Substitutions in a nanobody against NusB

The target is the transcription antitermination protein NusB from Planctomycetota.

Target sequence: MKIDRAARRCALQAMYQFDADEAADHEVVEETLEGSGAERSAQSTGFSLATKAWDAHERNDLEINQVSSEWPIRRQPMVDRNVIRLALYEIKEGVTPMKVAINEAVELAREFGGEKSPGFVNAVLDELAKLGGEDAAIPSESDS

Starting nanobody, numbered sequentially along its chain: EVQLVESGGGLVQAGGSLRLSCVASGITLGDNPMAWYRQPPGNERDWVATITRRRTKYADSVKGRFTVSRDNAKNTLYLQMNSLEPEDTATYYCWDPLHIIWGQGTLVTVSS

Backbone model:
């Protein structure tokens, strides 16, 4: 599955809403993406990606906290943490090559985050890549 | 620079009414999705309402008492709050889910 930049933008927009209100009505969240200007396929792909990454976030947050002990998830800006969660999900599931996922995460942080967000996101993902970097190219669903 | 600025908060007696405003700059609201959230003192942020191109949806706790509207000529989102209860005491935020931008909030205090 190929995830383009428009789909990742939609995914972050949805993921932020899930993070801001864990009781959020997912149907309403998906409706907000209709105003994004993205093609319907990008909206659908982005919403699906956000839902899956959100379903995995408690598990994935443990790994993020290990490499970011001074700035654990709950202290991170909400844009930064959700960009990292999306990228880590893509890497662990093997749907996106690691270098691509990191580059796209930095671009999301540049667009939606604060001045220091791209550097912070890059540093955290680089550390995550070091923990699993030798195996990063293998999809998570692989028989290998 | 995109900004959302809320106003209209204050102290009101139970049963009273307030209208909150959220003025947008740097973007045109149009029919873009917008939301209202509130954060009661010492509590987590609660969803209040979302307006999309299709509809406006409300939290059960405010349905029938709160109304969202827009004035595109003023680039402003409104929250009309009627029949206010002490439990409505909170800082109210407007939010743009597509630009991922919050306003700074306006405090509403409902006294009994």
């Amino acid at each position: 599955m190929k995830i383009d930049r428009a789909a990742r933008r939609c995914a972050l927009q949805a993921m932020y809403q899930f993070d801001a209100d864990e009781a959020a009505d997912h149907e309403v969240v998906e409706e907000t993406l209709e105003g994004s200007g993205a093609e319907r396929s990008a909206q659908s792909t982005g919403f699906s990606l956000a839902t899956k990454a959100w379903d995995a976030h408690e598990r994935n947050d443990l790994e993020i906290n290990q490499v970011s002990s001074e700035w654990p998830i709950r202290r991170q800006p909400m844009v930064d943490r959700n960009v990292i969660r999306l990228a880590l999900y893509e890497i662990k599931e093997g749907v996106t090559p690691m270098k691509v996922a990191i580059n796209e995460a930095v671009e999301l942080a540049r667009e939606f985050g604060g001045e220091k967000s791209p550097g912070f996101v890059n540093a955290v993902l680089d550390e995550l890549a070091k923990l699993g970097g030798e195996d990063a190219a293998i999809p998570s669903e692989s028989d290998s | 620079e995109v900004q959302l600025v809320e106003s209209g908060g204050g102290l009101v007696q139970a049963g009273g009414s307030l209208r909150l405003s959220c003025v947008a700059s740097g973007i045109t609201l149009g029919d873009n999705p917008m939301a209202w959230y509130r954060q009661p003192p010492g509590n987590e942020r609660d969803w209040v309402a979302t307006i999309t191109r299709r509809r406006t949806k409300y939290a059960d706790s405010v349905k029938g008492r709160f109304t969202v509207s827009r004035d595109n000529a003023k680039n402003t989102l409104y929250l009309q709050m009627n029949s206010l209860e002490p439990e409505d005491t909170a800082t109210y935020y407007c939010w743009d889910p597509l630009h991922i931008i919050w306003g700074q909030g306006t405090l509403v205090t409902v006294s009994s």

None of these binders has been made or assayed, so every structure and every effect on binding is a prediction.

What happens with Thr52→Gly in the binder's CDR2, where threonine lies against the target's Glu31 and hydrogen-bonds to it?

Result: The variant ranks lower, and the starting design remains the incumbent, the design on which the next step builds. Gly52 hardly reaches Glu31. The binder's Arg53 gains bonds to the target's Glu31 and Glu34, while its Arg55 loses a salt bridge to Glu31. The new bonds apparently do not make up for the lost ones.

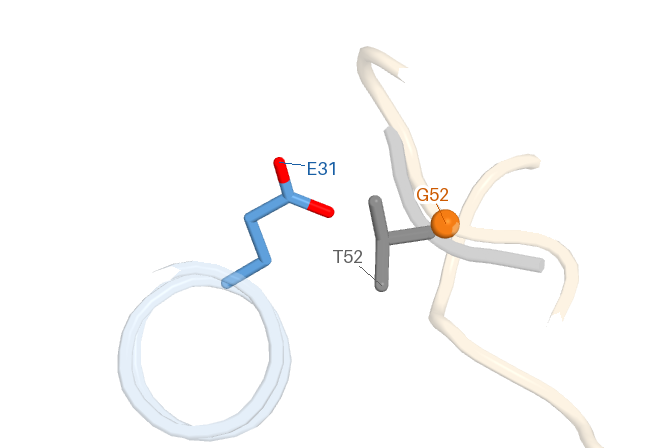
Thr52→Gly near the target's Glu31, with the old binder laid onto the new pose, the old residue in gray, the new in orange and the target in blue. Here and below, any dashes link polar atoms that lie close in one sampled model; the description keeps to bonds found in a majority of the models.

In CDR3, Leu98 touches the target's Gln13, Leu33, Gly35 and Ser36, and its backbone hydrogen-bonds to Gln13. How does Leu98→Asn fare?

Result: The substitution is predicted to be beneficial and is carried forward. Asn98 keeps the backbone bond and the contacts with Gly35 and Ser36, and its side chain adds hydrogen bonds to the target's Gln13 and the backbone of Thr32. The binder's Arg55 also gains a salt bridge to the target's Glu27. The amide probably satisfies polar groups that leucine could only cover.

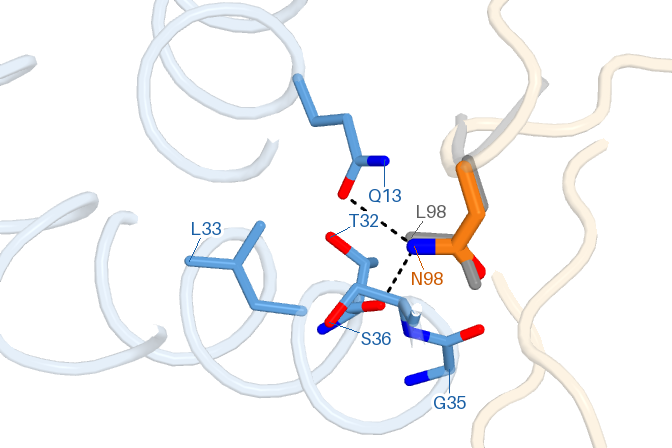
Leu98→Asn with the target's Gln13, Thr32, Leu33, Gly35 and Ser36.

What does Thr52→Val do, trading a hydroxyl for a methyl in the binder residue that hydrogen-bonds to the target's Glu31?

Result: It ranks far lower, and the complex cannot be modelled with confidence. Valine has nearly the shape of threonine, which suggests that the hydroxyl matters.

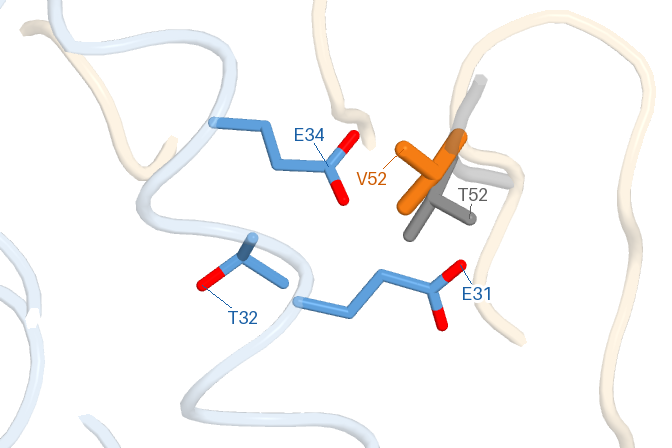
Thr52→Val beside the target's Glu31, Thr32 and Glu34.

How about Thr52→His, which puts a larger polar ring in place of the threonine bonded to the target's Glu31?

Result: This is predicted to be strongly deleterious, with no reliable binding pose. Histidine can form hydrogen bonds, but it may be too bulky to offer one in the same geometry.

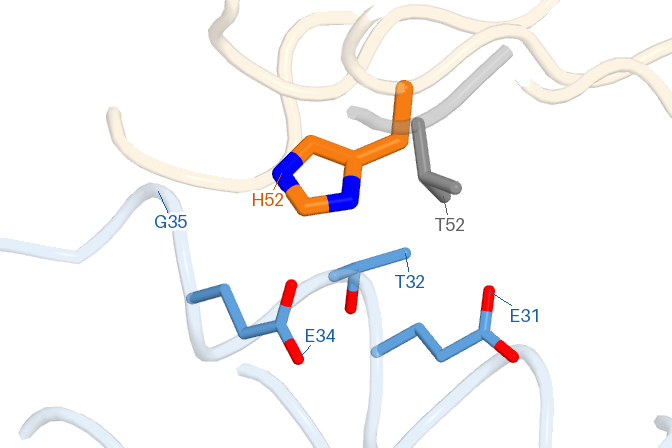
Thr52→His laid onto the earlier design's pose, with the target's Glu31, Thr32, Glu34 and Gly35.

Next door in CDR2, Arg53 hydrogen-bonds to the backbone of the target's Glu34. What is the effect of Arg53→Lys?

Result: The substitution is predicted to be neutral, and the incumbent keeps its arginine. Lys53 only grazes Glu34, so that particular hydrogen bond seems to contribute little, at least while a long, positive side chain remains.

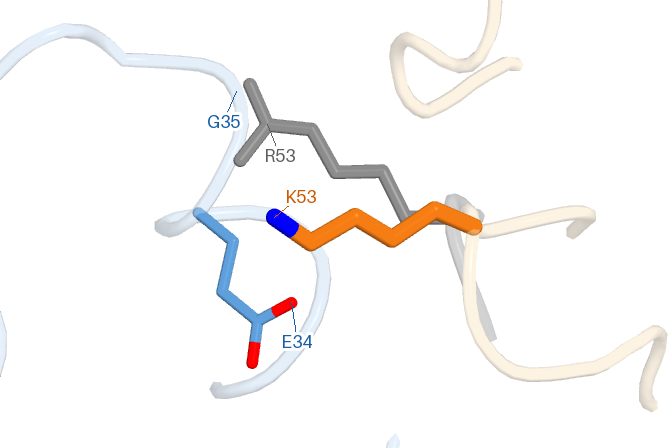
Arg53→Lys near the target's Glu34 and Gly35.

The binder's Asn98 hydrogen-bonds to the target's Gln13 and Thr32 and rests on Gly35 and Ser36. What follows from Asn98→Thr?

Result: The design ranks far below the incumbent. Thr98 keeps only the Gly35 contact, the pose shifts, and the binder's Thr52 loses its hold on the target's Glu31. Being polar is evidently not enough here: the shorter, branched threonine probably cannot span the partners that asparagine links.

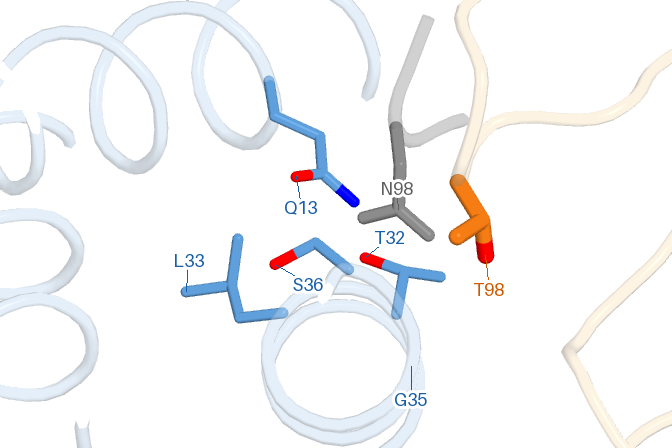
Asn98→Thr with the target's Gln13, Thr32, Leu33, Gly35 and Ser36.

Arg54 in CDR2 lies against the target's Glu31 and forms a salt bridge with Glu34, while sitting close to the like charge of the target's Arg40. Where does Arg54→Tyr rank?

Result: Much lower. Tyr54 still touches both glutamates, but a hydrogen bond replaces the salt bridge. Attraction to this acidic patch appears to be worth more than any relief from the repulsion with Arg40.

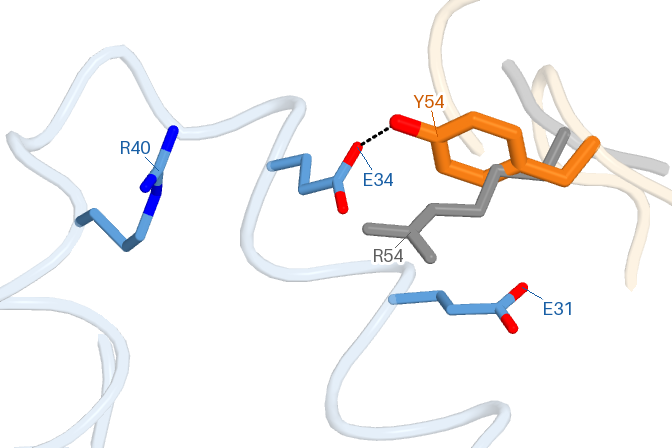
Arg54→Tyr among the target's Glu31, Glu34 and Arg40.

Ile100 in CDR3 nestles against the target's Leu12, Gln13, Tyr16 and Phe112. What happens when Ile100→Val shortens it by a carbon?

Result: A strongly deleterious effect is predicted. Val100 still meets Tyr16 and Phe112 but no longer reaches Leu12 or Gln13. The binder's Asn98 also trades its side-chain bonds to the target's Gln13 and Thr32 for one to the backbone of Gly35. Isoleucine likely both fills this largely hydrophobic patch and helps position the loop.

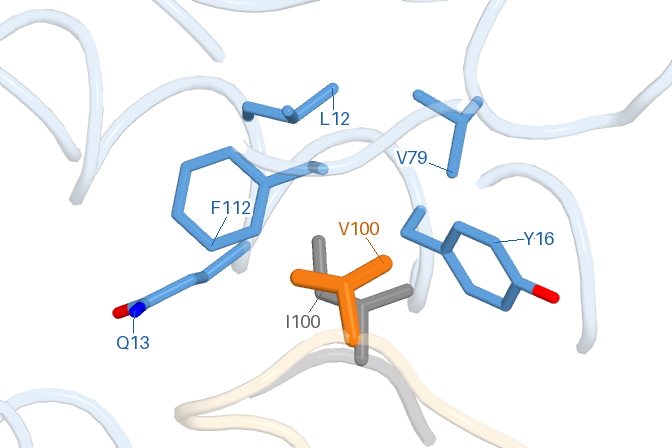
Ile100→Val with the target's Leu12, Gln13, Tyr16, Val79 and Phe112.

In the same loop, Pro97 leans on the target's Thr32. How does Pro97→Thr compare?

Result: It ranks lower than the incumbent. Thr97 touches the target's Gln17 instead, and the binder's Asn98 loses its side-chain bond to the target's Gln13 and its contact with Gly35. Proline restricts the backbone, which may help keep its neighbor lined up.

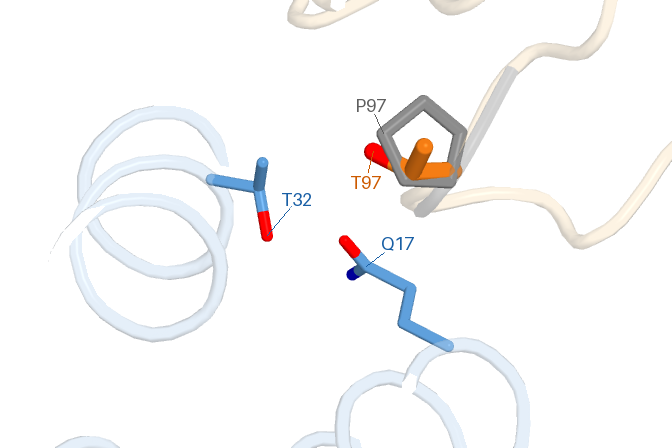
Pro97→Thr beside the target's Gln17 and Thr32.

What about Asn98→Lys, which puts a long, charged side chain where the binder's amide bonds to the target's Gln13 and Thr32?

Result: Lysine is predicted to be deleterious. Only the backbone bond to Gln13 and a contact with the target's Ser36 survive at this position. This again points to the amide's hydrogen bonds as the likely source of asparagine's advantage.

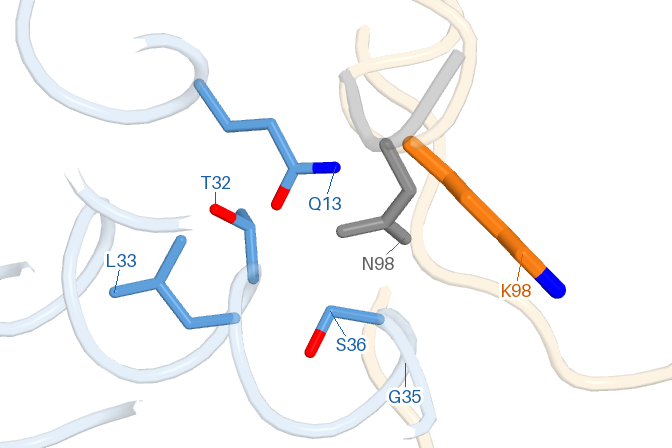
Asn98→Lys with the target's Gln13, Thr32, Leu33, Gly35 and Ser36.

At the start of CDR3, Trp95 sits against the target's Tyr16 and Gln17. What does Trp95→Glu do, exchanging a large aromatic for an acid?

Result: This step ranks higher, giving a new incumbent with both Glu95 and Asn98. Glu95 scarcely brushes Tyr16, so its own contacts do not explain the gain. Elsewhere, the binder's Tyr37, Trp47 and Pro97 come into contact with the target's Ala20, Asp21 and Gln17, respectively. Removing the bulky ring may let the framework settle closer, though nothing here shows that the negative charge itself helps.

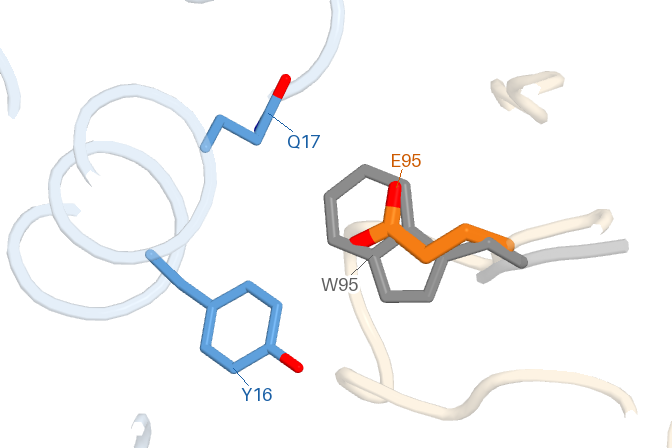
Trp95→Glu near the target's Tyr16 and Gln17.

In this incumbent, Asn98 still bonds to the target's Gln13 and Thr32 and touches Gly35 and Ser36. How does Asn98→Phe turn out?

Result: The variant ranks far lower and yields no trustworthy pose. A phenyl ring cannot supply the amide's hydrogen bonds, and it may also be too large for the site.

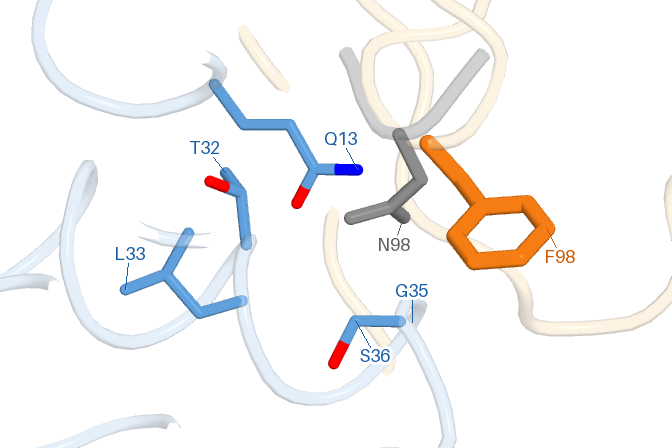
Asn98→Phe with the target's Gln13, Thr32, Leu33, Gly35 and Ser36.

Back in CDR2, what comes of Thr52→Ile, which replaces the threonine bonded to the target's Glu31 with a larger hydrophobic residue?

Result: The prediction is strongly deleterious. Ile52 spreads over the target's Val28, Glu31 and Thr32 but makes no hydrogen bond. The binder's Arg54 loses its Glu31 contact and its salt bridge to the target's Glu34, which pairs with the binder's Arg53 instead. Broader contact seems a poor substitute for a small hydroxyl beside a carboxylate.

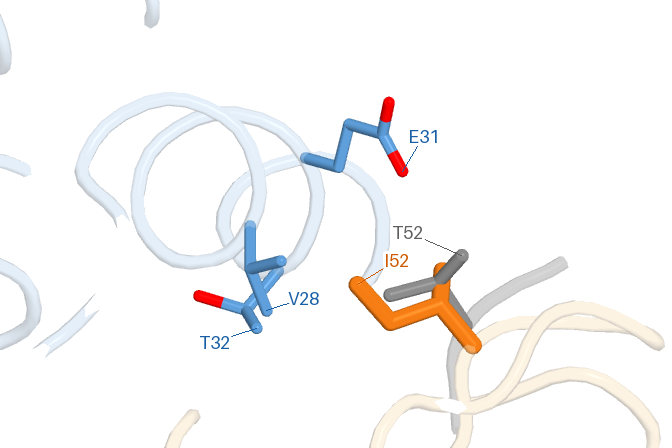
Thr52→Ile beside the target's Val28, Glu31 and Thr32.

What if Arg53→Gly removes the binder side chain that reaches the backbone of the target's Glu34?

Result: The design ranks much lower, and its placement on the target is uncertain. Lysine loses the same hydrogen bond at no apparent cost, so the likelier causes are the missing positive side chain or the extra flexibility that glycine gives the loop.

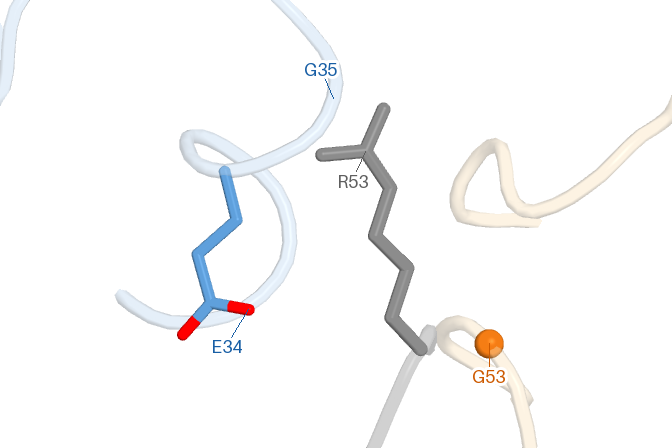
Arg53→Gly near the target's Glu34 and Gly35.

In CDR1, Pro33 touches the target's Thr32 and Gly35. What is the effect of Pro33→Ile?

Result: Isoleucine ranks lower, so proline stays. Ile33 keeps both contacts and adds the target's Glu34, which leaves the drop unexplained by contacts alone. Losing proline's backbone constraint is one possible cause.

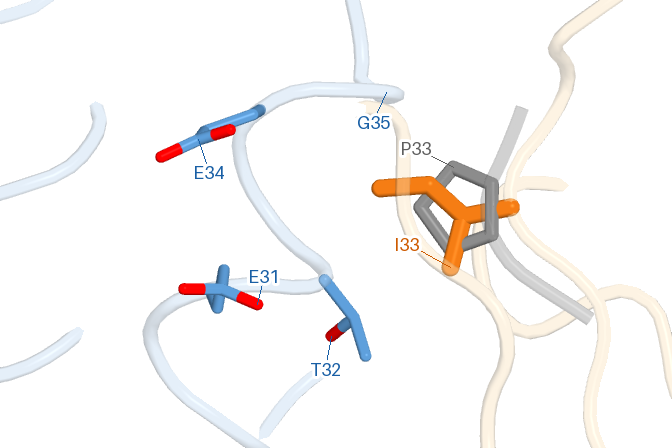
Pro33→Ile with the target's Glu31, Thr32, Glu34 and Gly35.

The best design overall carries Trp95→Glu and Leu98→Asn. It ranks higher than the starting nanobody, and its interface is predicted with confidence.

Final sequence: EVQLVESGGGLVQAGGSLRLSCVASGITLGDNPMAWYRQPPGNERDWVATITRRRTKYADSVKGRFTVSRDNAKNTLYLQMNSLEPEDTATYYCEDPNHIIWGQGTLVTVSS

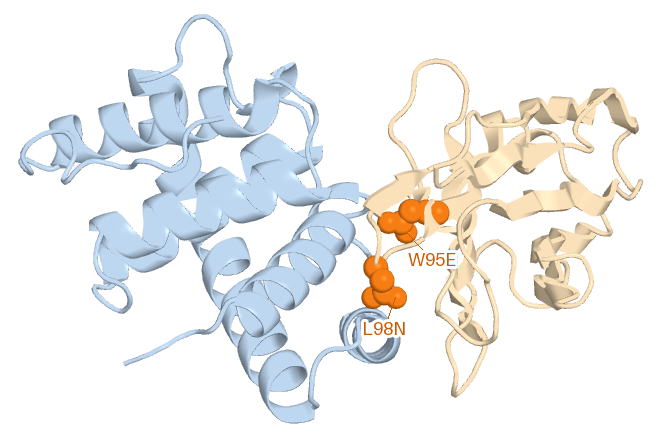
The final complex, with the target in pale blue, the binder in pale orange and the side chains from Trp95→Glu and Leu98→Asn as orange spheres.

Against NusB, the predictions favor a positively charged CDR2 facing the target's acidic Asp25, Glu27, Glu31 and Glu34. The binder's Arg54, Arg55 and Lys57 supply the salt bridges, and position 53 accepts arginine or lysine. Position 52 does best with threonine, probably because it is small and offers a hydroxyl to Glu31.

In CDR3, they favor proline at 97, an asparagine at 98 linking the target's Gln13 and Thr32, and a full-length isoleucine at 100 against the target's Leu12, Tyr16 and Phe112. Glutamate is preferred to tryptophan at 95, and proline to isoleucine at 33 in CDR1. The binder's Tyr37, Trp47, Thr50 and Trp102 complete the modelled interface, though no step varies them.

The predictions argue against nonpolar or bulky residues at 52, glycine at 52 or 53, giving up the charge at 54, replacing the amide at 98 and shortening the side chain at 100. As isoleucine shows at both 33 and 52, touching more of the target does not by itself improve predicted binding.